# Designing a nanobody against a Corynebacterium glutathione peroxidase

The target is a glutathione peroxidase from Corynebacterium, a member of an enzyme family that reduces peroxides. The site combines loops, including a serine-glutamine-cysteine-glycine stretch, with helices bearing aromatic and charged side chains.

Target sequence: MTDNIRNIPLTLNDGTETTLNEIAGDNAVLLVNTASQCGLTPQYEGLQNLQDTYGQRGLTVVGAPCNQFKGQEPGSDEEIRDFVCTRFNATFPLLSKLEVNGPGAHPLYKELTKVADSAGEAGDVAWNFEKFLITPSGAVAARIRPRTEPQEPEVTAAIDATLATS

Starting nanobody: QVQLQESGGGLVQAGGSLRLSCAASGTIISRYATGWYRQAPGKEREFVATINRYGFPGYADSVKGRFTISRDNAKNTVYLQMNSLKPEDTAVYYCAVLLDDDEEDDYWGQGTQVTVSS

Backbone model:
């Protein structure tokens, strides 16, 4: 039983066993389930811009590839990494492909989906590119739905507020 | 109206090759991910290969190294080159255009039969 979601075991895209605490240290984490074949896939550009803007100020973006939404992430971990790095020059970590909903959901997402968004709605991840902002202490500061672009004011304000309280 | 027409299926000996084509009309397939899926009798439809809008392919483990997906944007056509065919590749092969919107169904062709004899 983990008391802090940042200690839940994870696997990086390269097979390395880790945790959010090991990935991000004392940084806040913006965790986003991703796909390579979605209309929202261009959000990778905005996610990298957030990493560039906030990285030195205490933010780590983490991508969690997931094939559960219309099968839009069918490739291997290697194919996913090659695409994201080549097309978007992403420097933030990617996890090994995982499930976010259903009986096979990764334990991290089983905890995250209990948290409500700003409209008071918890539950299953709604689509590709849903965003969870996780504080250094392991609290979920914001749950941001898929169609909100990474650099929209809602997202940057949540990041600013989270970083200000650390 | 979107229409997807598969062709190139047939009967082939194990170790042989086939090339499937999927000609699309009513949409521009380079704006979407497109791909191939297959369904053997009594089994669920399974992923075979896709090519995303950026031209990057993805493959099921069972076909990686043997199958190659490609797209010709000028002809609005996606292809599946199938080499080193095995009897377990026997299935109806479907072309699909994978829509971005969670509220709309993807477009599917009628399918083309591939039968690999031992």
């Amino acid at each position: 039983m983990t008391d802090n979601i940042r200690n839940i075991p994870l696997t990086l895209n390269d097979g390395t066993e880790t945790t959010l605490n090991e990935i991000a240290g004392d940084n806040a984490v913006l965790l986003v389930n991703t796909a390579s074949q979605c209309g929202l896939t261009p959000q990778y550009e905005g996610l990298q811009n957030l990493q560039d803007t906030y990285g030195q100020r205490g933010l780590t973006v983490v991508g969690a590839p997931c094939n559960q939404f219309k099968g839009q992430e069918p490739g291997s971990d290697e194919e996913i990494r090659d695409f994201v790095c080549t097309r978007f020059n992403a420097t933030f970590p990617l996890l090994s492909k995982l499930e976010v909903n259903g009986p096979g959901a990764h334990p991290l997402y089983k905890e995250l989906t209990k948290v409500a968004d700003s409209a008071g709605e918890a539950g299953d991840v709604a689509w590709n590119f849903e965003k969870f902002l996780i504080t250094p202490s392991g609290a979920v500061a914001a749950r941001i739905r898929p169609r909100t672009e990474p650099q929209e004011p809602e997202v940057t304000a949540a990041i600013d507020a989270t970083l200000a309280t650390s | 109206q979107v229409q997807l027409q598969e062709s190139g299926g047939g009967l082939v000996q194990a170790g042989g090759s086939l090339r499937l084509s999927c000609a699309a009309s009513g949409t521009i397939i380079s704006r979407y991910a497109t791909g191939w899926y297959r369904q053997a009798p009594g089994k669920e439809r399974e992923f075979v290969a896709t090519i995303n809008r950026y031209g990057f392919p993805g493959y099921a483990d069972s076909v990686k190294g043997r199958f190659t997906i490609s797209r010709d944007n000028a002809k609005n056509t996606v292809y599946l080159q199938m080499n080193s065919l095995k009897p377990e590749d026997t299935a109806v092969y479907y072309c699909a255009v994978l829509l971005d919107d969670d509220e709309e169904d993807d477009y599917w062709g009628q399918g083309t039969q591939v039968t690999v004899s031992s």

Numbering runs sequentially along each chain, without an antibody scheme. All structures and outcomes here are a model's predictions, plausible but untested by experiment. Each round alters the incumbent, the best design so far.

## Round 1: D102W

D102W, in CDR3, leaves the ranking essentially unchanged. Asp102 lies against the target's Trp127, whereas tryptophan rests on Arg147. Contacts elsewhere come and go with no net benefit, and the starting design remains the incumbent.

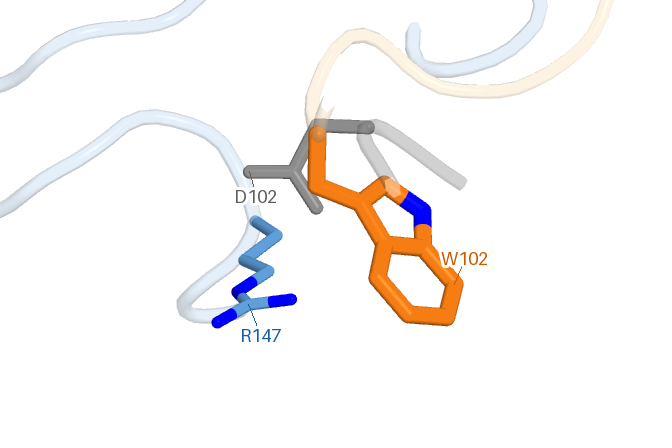
D102W beside the target's Arg147, with the old side chain gray, the new one orange and target residues blue. In every panel, a dashed line is a polar contact in that particular model; only those that persist from model to model count as bonds in the text.

## Round 2: Y54L

Y54L, in CDR2, is disfavored by the calculation. Tyr54 nestles against the target's Phe83, Arg87 and Phe88, but the leucine variant cannot be placed reliably. Although hydrophobic, leucine probably lacks the reach and flat ring this patch needs. Tyrosine stays.

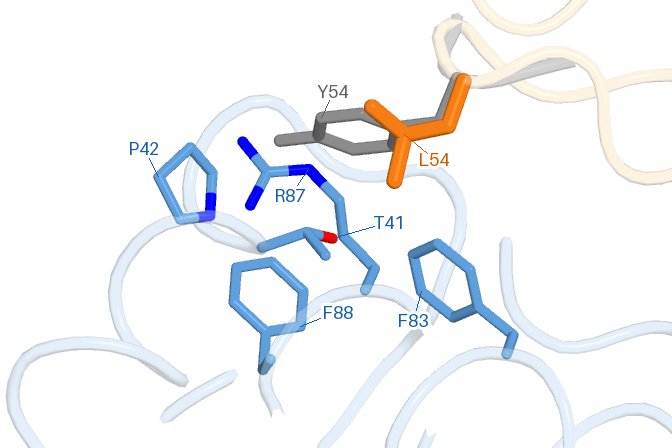
Y54L overlaid on the earlier pose, near the target's Phe83, Arg87 and Phe88.

## Round 3: N52I

N52I is predicted to be severely damaging. Asn52, in CDR2, hydrogen-bonds to the backbone of the target's Ser36, which an isoleucine side chain cannot do. That loss may be why the model finds no convincing binding mode, and the substitution is dropped.

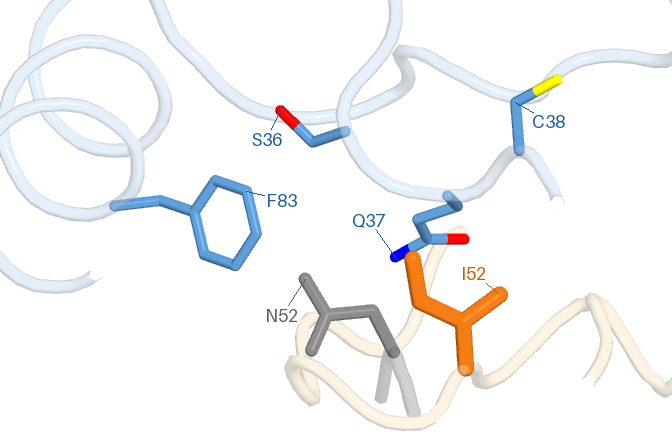
N52I with the target's Ser36, Gln37, Cys38 and Phe83.

## Round 4: D101G

D101G ranks higher and becomes the incumbent. In CDR3, Asp101 makes a backbone hydrogen bond to the target's Lys70, while glycine only grazes Trp127. Elsewhere, the nanobody's Tyr37 gains a hydrogen bond to the Lys70 backbone, its Asn52 backbone bonds to Gln37, and its Arg53 meets Pro42.

Those same gains appear in round 1 without benefit, so they cannot be the whole explanation. Glycine may help by loosening the loop or thinning its run of negative charges.

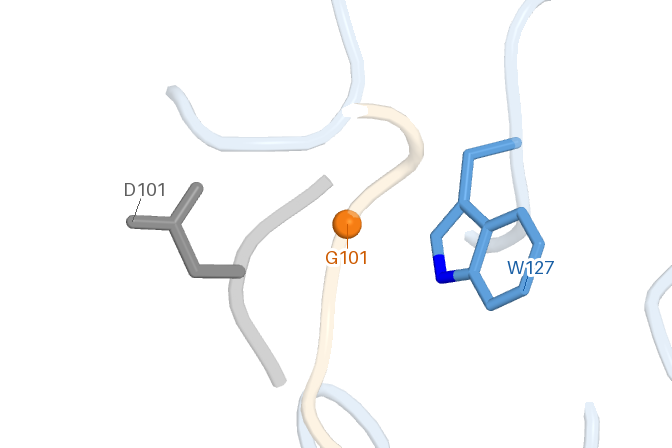
D101G near the target's Trp127, with the old binder overlaid on the new pose.

## Round 5: L98N

L98N is predicted to be tolerated, without displacing the incumbent. CDR3's Leu98 leans on the target's Gln72, whereas asparagine only brushes Gln72 and Gly39. The nanobody's Gly101 gains a backbone hydrogen bond to Trp127, perhaps offsetting the loss of Tyr37's bond to Lys70.

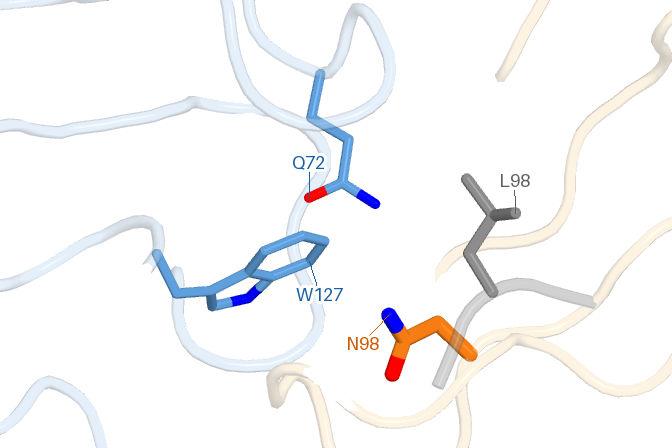
L98N with the target's Gln72 and Trp127.

## Round 6: N52R

With N52R, the nanobody is much less likely to bind, by the model. Asn52 now engages the target's Ser36 and Gln37, while the arginine variant has no dependable pose and is discarded. Arginine can donate hydrogen bonds, so together with isoleucine it suggests that this spot needs a side chain both compact and polar.

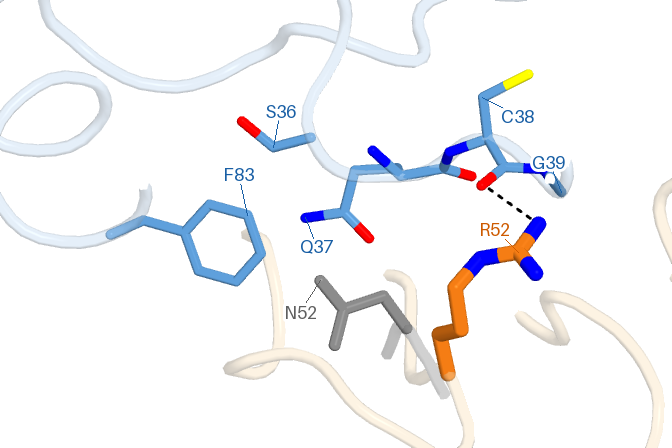
N52R beside the target's Ser36 through Gly39 and Phe83.

## Round 7: P57Q

P57Q makes no real difference to the ranking. Either side chain at this CDR2 position only skims the target's Gln37. The neighboring Phe56 picks up contacts with the target's Ser36 and Glu79, but the incumbent stands.

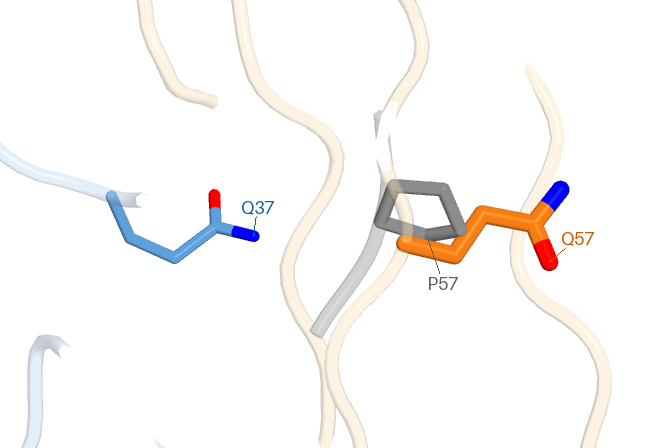
P57Q near the target's Gln37.

## Round 8: T50N

The calculation is indifferent to T50N, so threonine remains. Thr50, in CDR2, hydrogen-bonds to the target's Gln37, while asparagine simply rests against it and the nanobody's Leu98 reaches Lys70. This hydrogen bond appears replaceable.

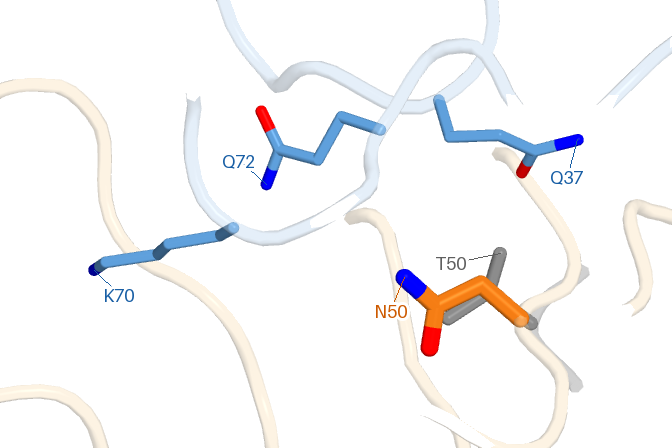
T50N with the target's Gln37, Lys70 and Gln72.

## Round 9: Y54R

Y54R ranks far lower and is set aside. Tyrosine's contacts with the target's Phe83, Arg87 and Phe88 give way to an uncertain pose. Like leucine, arginine has no aromatic ring, and it may also be repelled by Arg87.

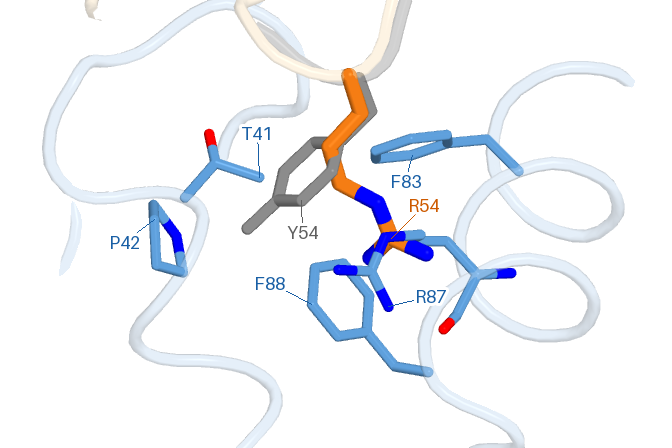
Y54R overlaid on the earlier pose, near the target's Phe83, Arg87 and Phe88.

## Round 10: I51L

I51L comes out level with the incumbent and is not kept. Both isomers make only glancing contact from CDR2 to the target's Gln37, so little is at stake. A new contact between the nanobody's Phe56 and the target's Glu79 brings no evident advantage.

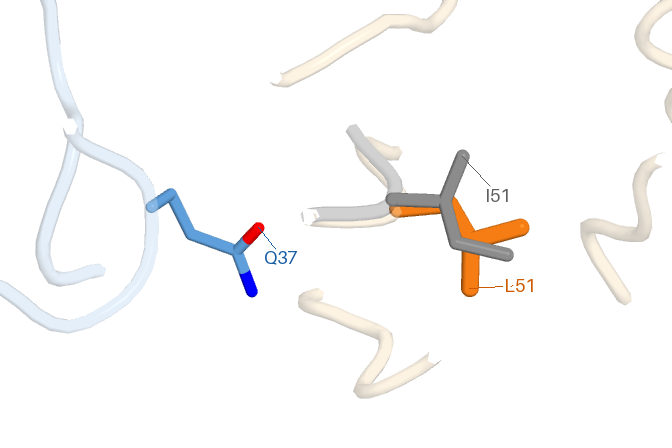
I51L near the target's Gln37.

## Round 11: F56P

F56P is strongly disfavored by the calculation. CDR2's Phe56 sets its ring against the target's Phe83 and hydrogen-bonds to Gln37 through its backbone. The proline variant cannot be confidently positioned, so phenylalanine stays. Proline removes the aromatic ring and the backbone NH while restricting the loop, and any of these could be responsible.

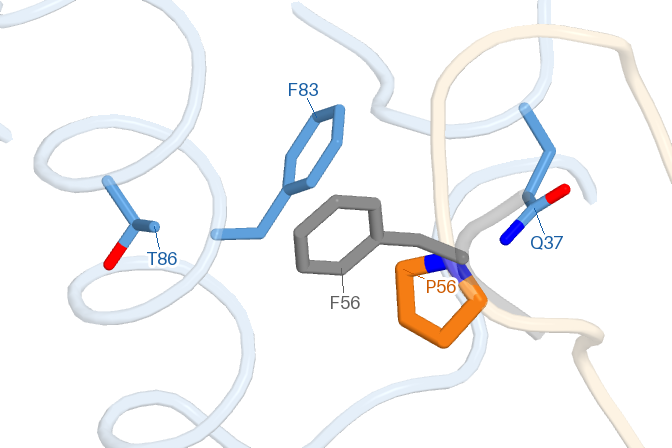
F56P with the target's Gln37, Phe83 and Thr86.

## Round 12: G58N

G58N is predicted to be neutral, leaving the incumbent in place. Gly58, in CDR2, scarcely reaches the target, whereas asparagine hydrogen-bonds to its Gln37 and Glu79 and touches Pro74 and Gly75. However, the contacts that the nanobody's Tyr37, Asn52 and Arg53 gained in round 4 disappear. A better-connected side chain need not mean a better interface.

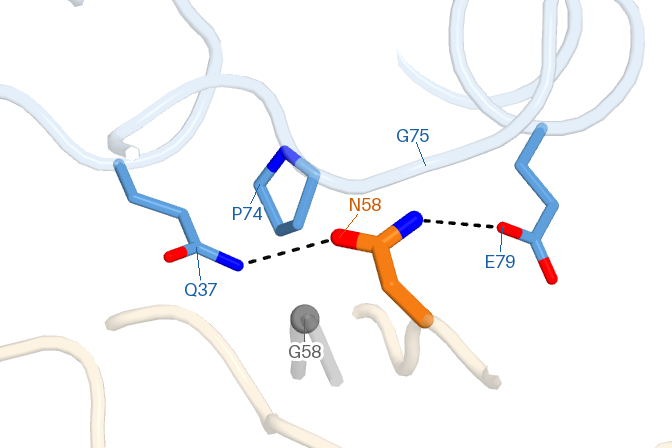
G58N among the target's Gln37, Pro74, Gly75 and Glu79.

## Round 13: R53M

R53M is predicted to bind more tightly and takes over as incumbent. Arg53, in CDR2, touches the target's Pro42, while methionine covers both Pro42 and Gly39. A flexible, nonpolar side chain plausibly suits this uncharged surface, where arginine finds no salt-bridge partner.

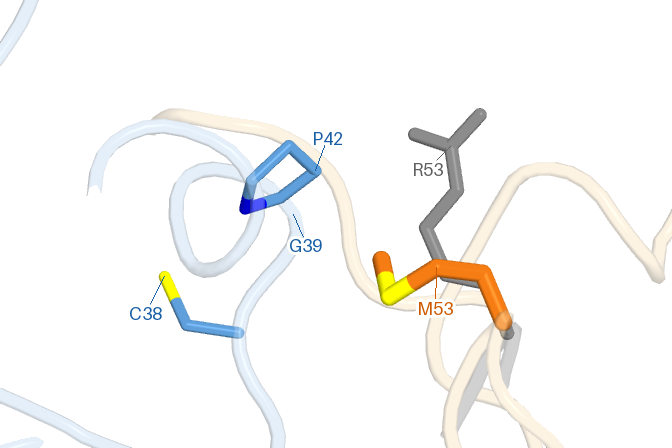
R53M beside the target's Cys38, Gly39 and Pro42.

## Round 14: A33P and P57F

Together, A33P in CDR1 and P57F in CDR2 are strongly favored by the calculation, and both are carried forward. Ala33 contacts the target's Gln37, and proline extends that contact to Cys38. Phe57, like the proline it replaces, hardly meets Gln37.

In the framework, Tyr37 now lies against the target's Lys70 and Phe47 reaches Gly71, while the nanobody's Asn52 and Asp100 lose contact surface with Gln37 and Leu40, respectively. Pro33 may improve the fit, and Phe57 may reshape CDR2, but neither is tested alone, so the credit belongs to the pair.

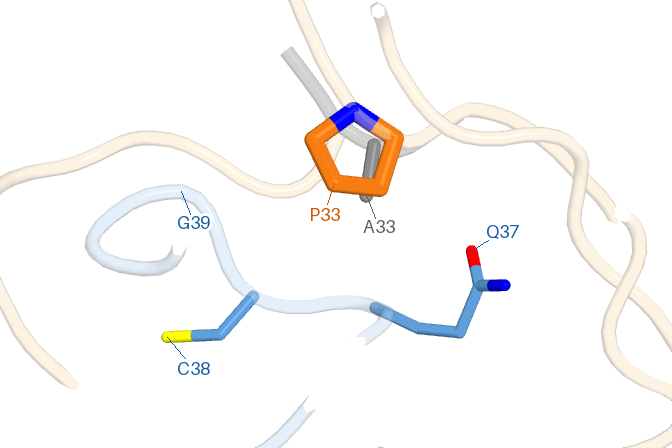
A33P against the target's Gln37, Cys38 and Gly39.

## Round 15: D100R

D100R ranks alongside the incumbent and is not adopted. CDR3's Asp100 sits against the target's Gly39, whereas arginine contacts Leu40 and brings its positive charge near Arg147. Any repulsion seems mild, or is offset as the nanobody's Asn52 settles back against Gln37.

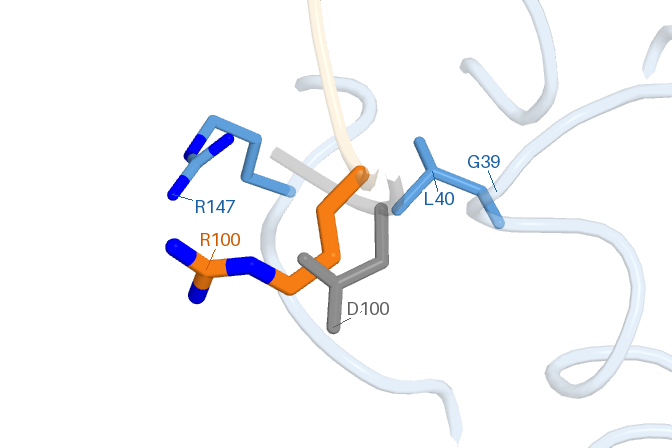
D100R with the target's Gly39, Leu40 and Arg147.

## Round 16: Y54E

Y54E is predicted to bind much more weakly and is rejected. Glutamate forms a salt bridge with the target's Arg87 but gives up tyrosine's contacts with Phe83 and Phe88. New hydrogen bonds from CDR3 do not rescue it. Since nonpolar, positive and negative replacements all fare worse, the aromatic ring is probably what matters.

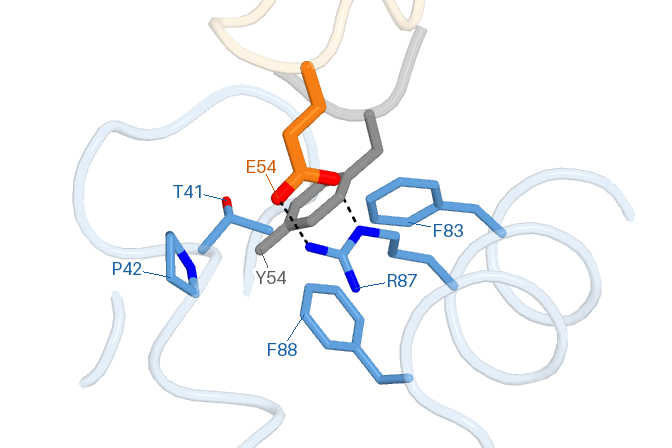
Y54E with the target's Phe83, Arg87 and Phe88.

## What this target wants

The best design comes from round 14 and carries A33P, R53M, P57F and D101G. It ranks far above the start, with a confidently predicted interface.

Final nanobody: QVQLQESGGGLVQAGGSLRLSCAASGTIISRYPTGWYRQAPGKEREFVATINMYGFFGYADSVKGRFTISRDNAKNTVYLQMNSLKPEDTAVYYCAVLLDGDEEDDYWGQGTQVTVSS

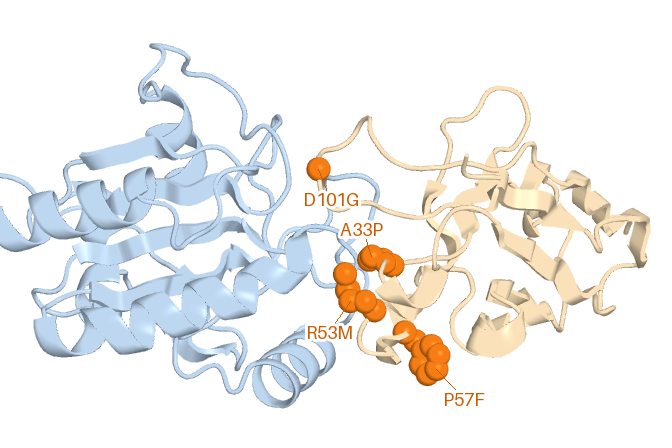
The final complex, with the target pale blue, the nanobody pale orange and the substituted side chains as orange spheres.

The predictions favor an interface anchored by CDR2: compact, polar Asn52 against the target's Ser36 and Gln37, nonpolar Met53 over Gly39 and Pro42, aromatic Tyr54 on Phe83, Arg87 and Phe88, and Phe56 beside Phe83. They also favor glycine at nanobody position 101 and Pro33 paired with Phe57. Around this core, the nanobody's Lys64 and Asp106 form modelled salt bridges with the target's Glu79 and Lys70, though neither is varied here.

Nanobody positions 50, 51, 58, 98, 100 and 102 accept the substitutions tried, without gain. The changes to avoid, by the model, are a bulky or hydrophobic side chain at 52, proline at 56, and loss of the ring at 54, even in exchange for a salt bridge.